# Tuning a minibinder against a Holdemanella DUF6291 protein

The target was a DUF6291 domain-containing protein from Holdemanella.

Target sequence: MVDNSKPKTQKIGMVVYFDWIDTLDSLSDKQSSDLMKHILKYGKSLYEGTEIAPPSDPFVKLAFQTMKGQLDRDYQKWLNKCEQNKRNIMKRYNKDESNFDPLNP

Starting minibinder: DPGRPILIVFVAKSKAGLERFKREFAQFREELTREEQARILVNFLKIDDSREEVLSAIRRARSFAERSGDPRIEQVLVFIARDQ

A model of the two together, with the target as the first chain:
Amino acid sequence: MVDNSKPKTQKIGMVVYFDWIDTLDSLSDKQSSDLMKHILKYGKSLYEGTEIAPPSDPFVKLAFQTMKGQLDRDYQKWLNKCEQNKRNIMKRYNKDESNFDPLNP
Amino acid sequence: DPGRPILIVFVAKSKAGLERFKREFAQFREELTREEQARILVNFLKIDDSREEVLSAIRRARSFAERSGDPRIEQVLVFIARDQ
């Protein structure tokens, strides 16, 4: 039996893209490590509402800048889904009050 | 020994993607010292982009840079745009 309440999901992961392979292959091992760590930290910072410093290595910063736009768009898509889900929950809640609670305006 | 050259190759499928890369590269250059800027060689490539064409273009750019009289190219960096 599936629980009829949907579990709250925190954003615990992010989409990564196959196009990043060529960029990562062209960077040194340290630069690739720094870039991937920064991508993950930046992605997390978006969902937590925090800020992080840009990469200090100019080449890592350049590589990240080529990827940042997609991360921002993915975050915006997630925000839109969250807002849509809130509206759907509120409609269901208001309908339930209307059926069982005469105080629902 | 002076710093060894670094080749940066930007690959895009569209003119718009290439122009975006040119703007990002200009911003990147502004953060470099004059000595660092002197080490940078750059190519902007627009291709129809099967993965094989991308790899071939990168290999060709690396080979050309090596033949340019400086076999000491330290690094070749590759950045690929998806059109957005």

All structures and outcomes here were computed rather than measured, with each effect judged by comparing predicted interfaces.

## The first helix and nearby strands

Round 1 changed binder residues Phe28 to Arg, Leu55 to His and Gln84 to Arg. Phe28, in the first helix, had rested against target Pro58, Phe59 and Leu62, while the other two made little or no contact. The predicted effect was negative, and the binder could not be placed reliably. Putting a charge against that hydrophobic patch was a plausible cause.

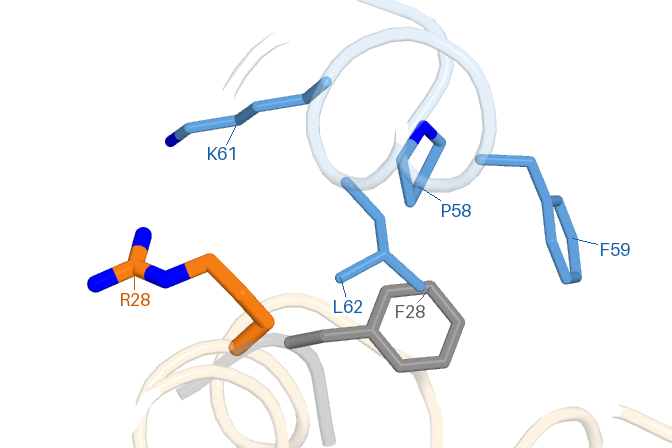
Phe28 to Arg, overlaid on the earlier pose near target Pro58, Phe59 and Leu62, with the old side chain gray, the new one orange and target residues blue. Only one of the repeated predictions is pictured each time, with dashes for its possible hydrogen bonds; the description keeps to bonds found in a majority of the models.

Round 2 changed Phe21 to Ser, removing a first-helix ring that had touched target Thr66. The variant came out ahead in the prediction and became the reference, the design on which further mutations were built. Ser21 made no lasting contact, but binder Ile58 now met target Asp22. Shedding bulk may have let the binder settle differently.

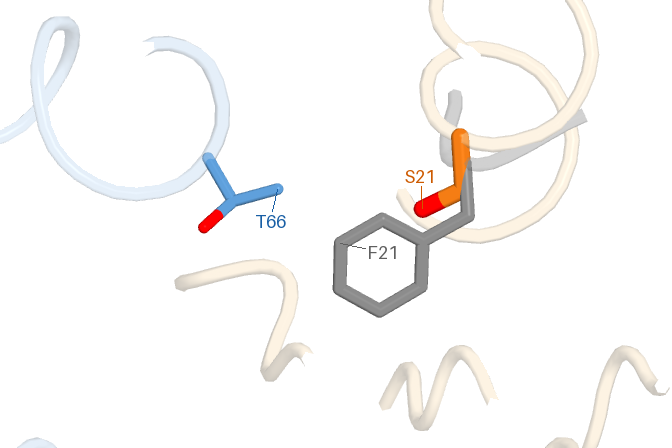
Phe21 to Ser beside target Thr66.

Round 3 combined Glu24 to Ser, Phe28 to Leu and Val76 to Leu. Glu24 had leaned on target Gln65, Phe28 had covered the hydrophobic patch, and Val76, in the third strand, had grazed target Ser26. The set was predicted to be strongly deleterious. No dependable binding arrangement emerged, and the blame could not be assigned to any one mutation.

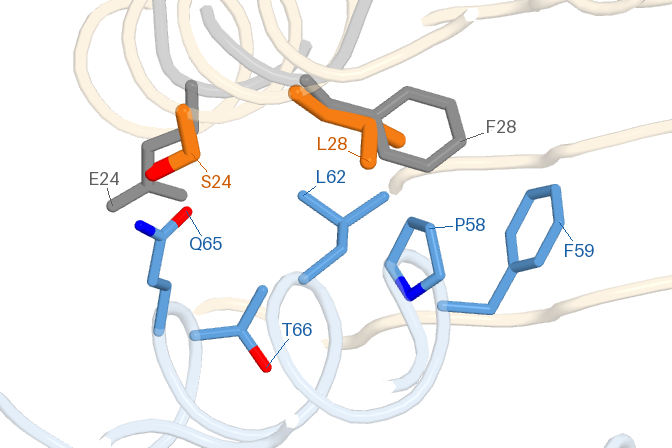
Phe28 to Leu and Glu24 to Ser, with target Pro58, Phe59, Leu62 and Gln65.

Round 4 tried Glu24 to Lys, beside target Gln65, with Val78 to Arg, where the third strand's backbone had hydrogen-bonded to target Thr23 and Ser26. The pair came out far behind in the prediction, with the binder's position uncertain. A long, charged arginine might have disturbed the strand's close approach.

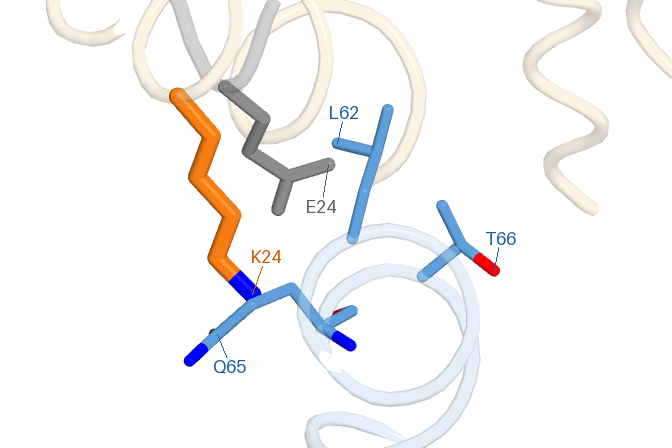
Glu24 to Lys, overlaid on the earlier pose near target Leu62, Gln65 and Thr66.

In round 5, the only mutation was Ile40 to Ser, at a second-strand position that had pressed against target Phe59. It was predicted to destabilize the complex greatly, leaving no clear binding mode. Small, polar serine probably could not replace isoleucine's nonpolar surface, either against the ring or within the binder's fold.

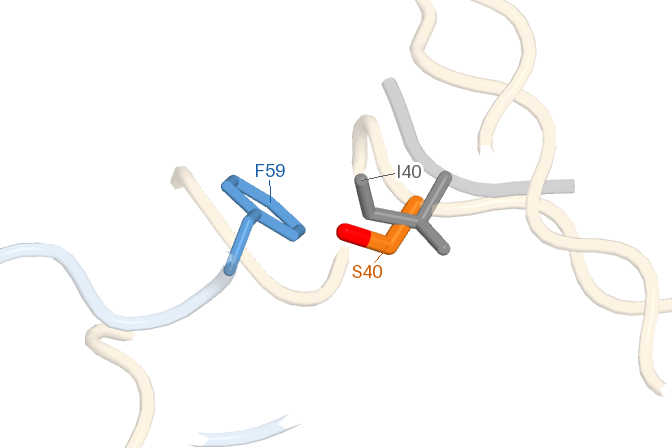
Ile40 to Ser beside target Phe59.

## The C-terminal loop and the Phe59 patch

Round 6 changed Glu31 to Asp in the first helix and Arg82 to Gln in the C-terminal loop. Glu31 had formed a salt bridge with target Lys61, while Arg82 had paired with target Asp19 and contacted Tyr17 and Gln70. The change was predicted to be neutral and was not kept. Asp31 preserved its bridge, whereas Gln82 only skimmed the target and binder Leu32 left target Pro58. Binder Lys13 took over the pairing with Asp19, perhaps offsetting those losses.

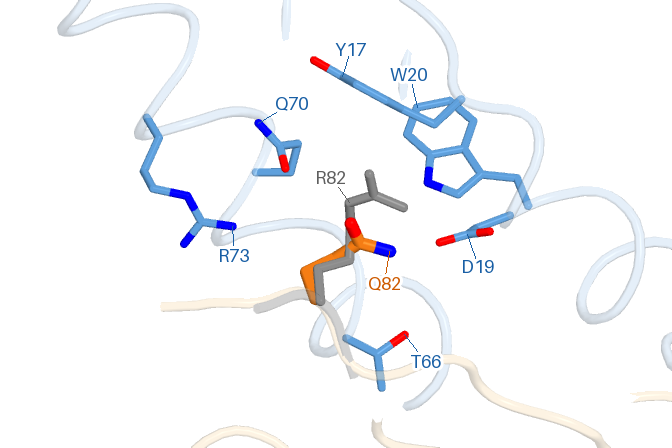
Arg82 to Gln among target Tyr17, Asp19, Gln70 and Arg73.

Round 7 paired Phe28 to Leu, over the patch, with Gln75 to Met, replacing a third-strand residue that had hydrogen-bonded to target Gln31 and the Ser26 backbone. The predicted effect was strongly negative, and the docking was uncertain. Leucine offers less surface than phenylalanine and methionine lacks glutamine's amide, so either could have mattered.

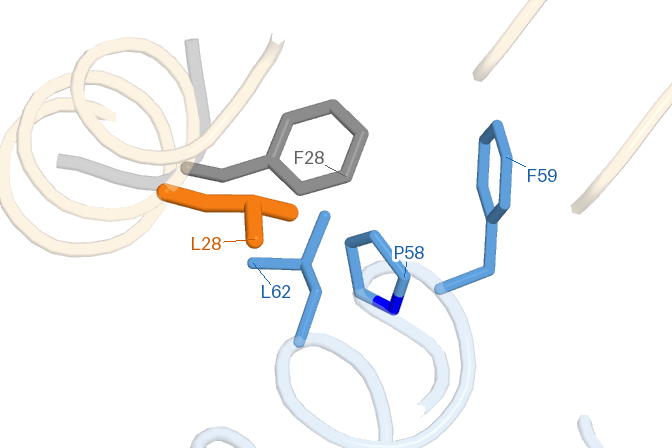
Phe28 to Leu, overlaid on the earlier pose by target Pro58, Phe59 and Leu62.

Round 8 joined Phe28 to Leu with Leu32 to Phe, in a nearby loop. Both original residues had touched target Pro58. This variant fell far behind in the prediction and had no trustworthy placement. A ring at position 32 apparently could not stand in for one at 28.

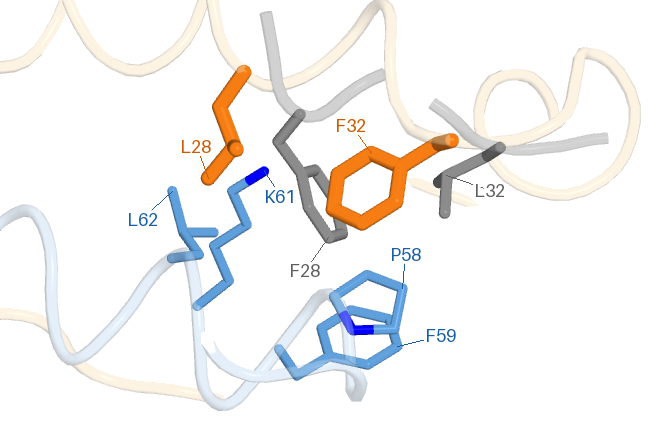
Phe28 to Leu and Leu32 to Phe, with target Pro58, Phe59, Lys61 and Leu62.

Round 9 changed Ile6 to Thr and Arg82 to Ser. Ile6, in the first strand, had contacted target Phe59, and Arg82 had bridged to target Asp19. The pair was predicted to be beneficial and entered the reference. Thr6, branched like isoleucine, still met Phe59, while Ser82 made only glancing contacts. As in round 6, binder Lys13 picked up Asp19 and binder Leu32 lost Pro58, so the contacts did not readily explain the gain.

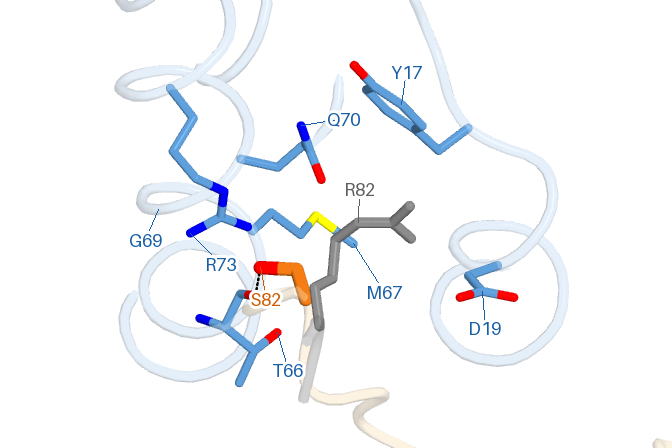
Arg82 to Ser among target Tyr17, Asp19, Thr66, Gln70 and Arg73.

## The third strand and the helices

Round 10 introduced Ile8 to Trp and Ile80 to His. Ile8, in the first strand, had sat against target Phe59, and Ile80, in the third, against target Asp19. Together they were predicted to destabilize the complex severely. With no reliable structure to inspect, crowding by the large tryptophan remained only a guess.

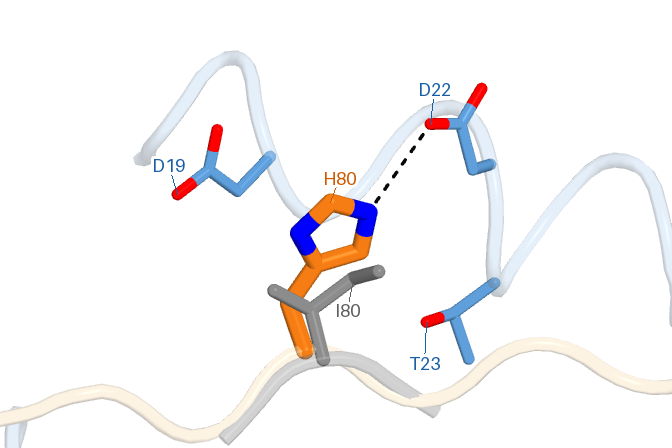
Ile80 to His near target Asp19, Asp22 and Thr23.

Round 11 changed Glu24 to Leu and Phe79 to Leu. Glu24 had touched target Gln65 and Thr66, and Phe79 had reached from the third strand to target Thr23, Leu62, Ala63 and Thr66. The predicted effect was positive, and both were carried forward. Leu24 kept the same partners and Leu79 all but Thr23, while binder Arg51 lost its salt bridge to target Asp22. Leucine may have suited position 24 because the role there was packing rather than charge pairing, though neither mutation was tested alone.

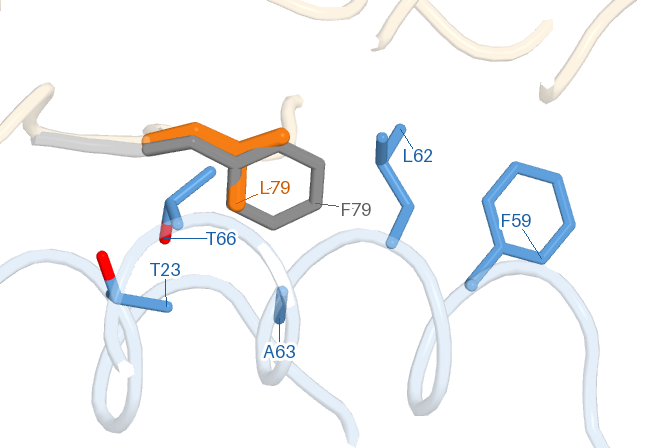
Phe79 to Leu among target Thr23, Leu62, Ala63 and Thr66.

Round 12 tried Gln37 to Arg in the second helix and Glu52 to Ala in the third, neither in regular contact with the target. The variant came out level in the prediction, so the reference stayed. The new side chains also remained off the interface, which likely explained the tolerance.

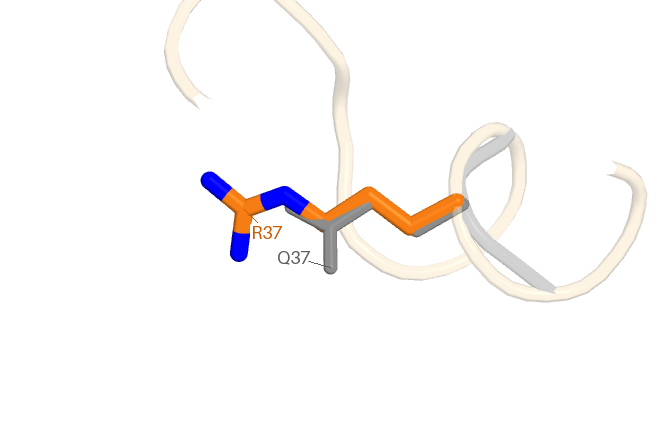
Gln37 to Arg, with no target residue near enough to draw.

Round 13 combined Phe28 to Lys, Ile80 to Val and Asp83 to Ser. Phe28 had lain on the patch and Ile80 against target Asp19, while the loop residue Asp83 had no steady partner. The combination was predicted to be highly deleterious, and no convincing complex formed. Like arginine earlier, lysine probably made a poor match for the nonpolar patch.

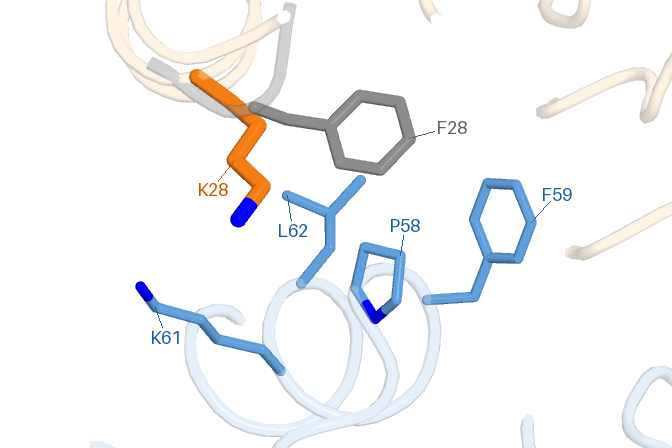
Phe28 to Lys facing target Pro58, Phe59, Lys61 and Leu62.

Round 14 changed Phe28 to Ala and Leu79 to Ala, at positions that together had spanned target Pro58, Phe59, Leu62, Ala63 and Thr66. The predicted effect was large and negative, with the binding mode unresolved. Methyl groups were presumably too small to cover that surface.

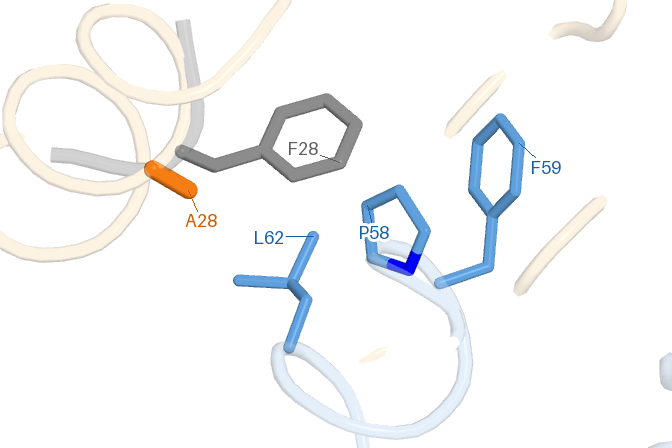
Phe28 to Ala, overlaid on the earlier pose by target Pro58, Phe59 and Leu62.

Round 15 brought together Glu31 to Asp, Pro71 to Leu and Ile80 to Tyr. Glu31 had paired with target Lys61, Pro71 had sat in a loop off the interface, and Ile80 had touched target Asp19. The trio was predicted to stabilize the complex and became the reference.

Tyr80 lay against target Asp19 and Asp22 and hydrogen-bonded to the latter. Asp31 kept its bridge and also met target Pro58, while Leu71 stayed clear. Binder Arg51 regained Asp22, although binder Lys13 lost Asp19 and binder Ile8 and Leu77 left Phe59. Tyrosine's ability to donate a hydrogen bond to an acidic surface offered a plausible but unisolated explanation.

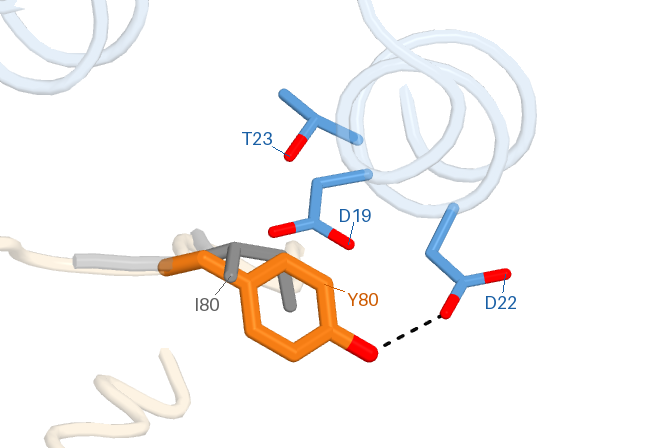
Ile80 to Tyr near target Asp19, Asp22 and Thr23.

Round 16 changed Phe28 to Tyr, Leu55 to Phe and Tyr80 to Ser. Phe28 had covered the patch, Leu55 had brushed target Asp22 from the third helix, and Tyr80 had engaged target Asp19 and Asp22. The variant came out behind in the prediction. Tyr28 hydrogen-bonded to the backbone of target Pro58 but lost Phe59, which binder Ile8 and Leu77 touched again. Phe55 remained peripheral, and Ser80 hardly reached the target. Reduced packing at either 28 or 80 could have been responsible.

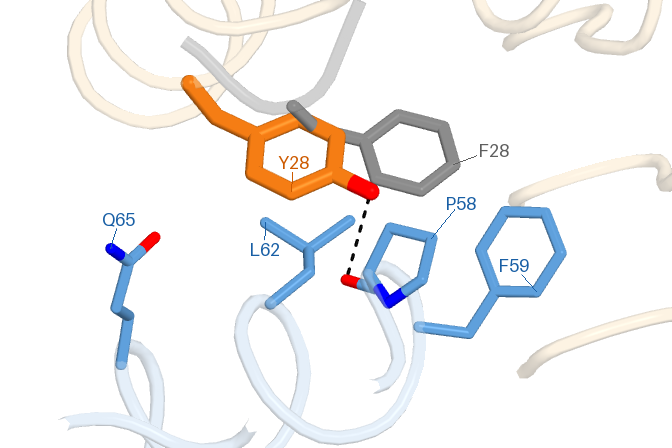
Phe28 to Tyr beside target Pro58, Phe59, Leu62 and Gln65.

## The whole interface

The best design came from round 15 and finished far ahead of the start in the prediction. It carried Ile6 to Thr, Phe21 to Ser, Glu24 to Leu, Glu31 to Asp, Pro71 to Leu, Phe79 to Leu, Ile80 to Tyr and Arg82 to Ser.

Final sequence: DPGRPTLIVFVAKSKAGLERSKRLFAQFREDLTREEQARILVNFLKIDDSREEVLSAIRRARSFAERSGDLRIEQVLVLYASDQ

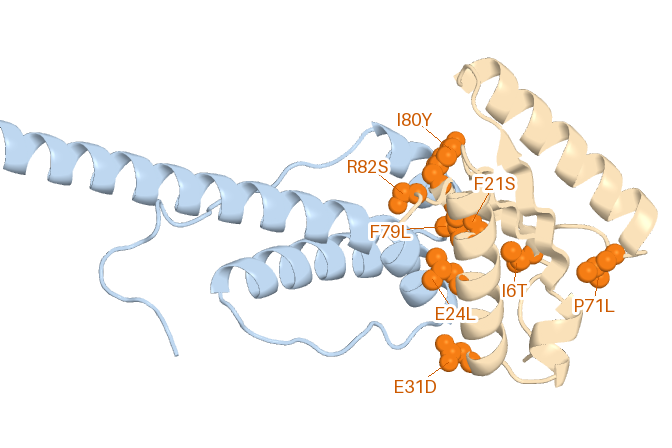
The final complex, with the target pale blue, the binder pale orange and side chains that differ from the start as orange spheres.

The predictions favored hydrophobic cover for target Pro58, Phe59 and Leu62, supplied by binder Phe28, Ile40 and Leu79. Around that center, they favored a small residue at binder position 21, leucine at 24 and an acid at 31 facing target Lys61. Along the third strand, the preferred design kept hydrogen bonds from Gln75 and the Val78 backbone to the target's Thr23 and Ser26 region, and presented Tyr80 to target Asp19 and Asp22. The salt bridge from binder Arg82 was dispensable.

The clearest change to avoid was a small polar residue at position 40. The predictions also went against every variant that replaced Phe28, whether with a charged, smaller or hydroxyl-bearing side chain. Other mutations always came along, but the pattern favored keeping phenylalanine there.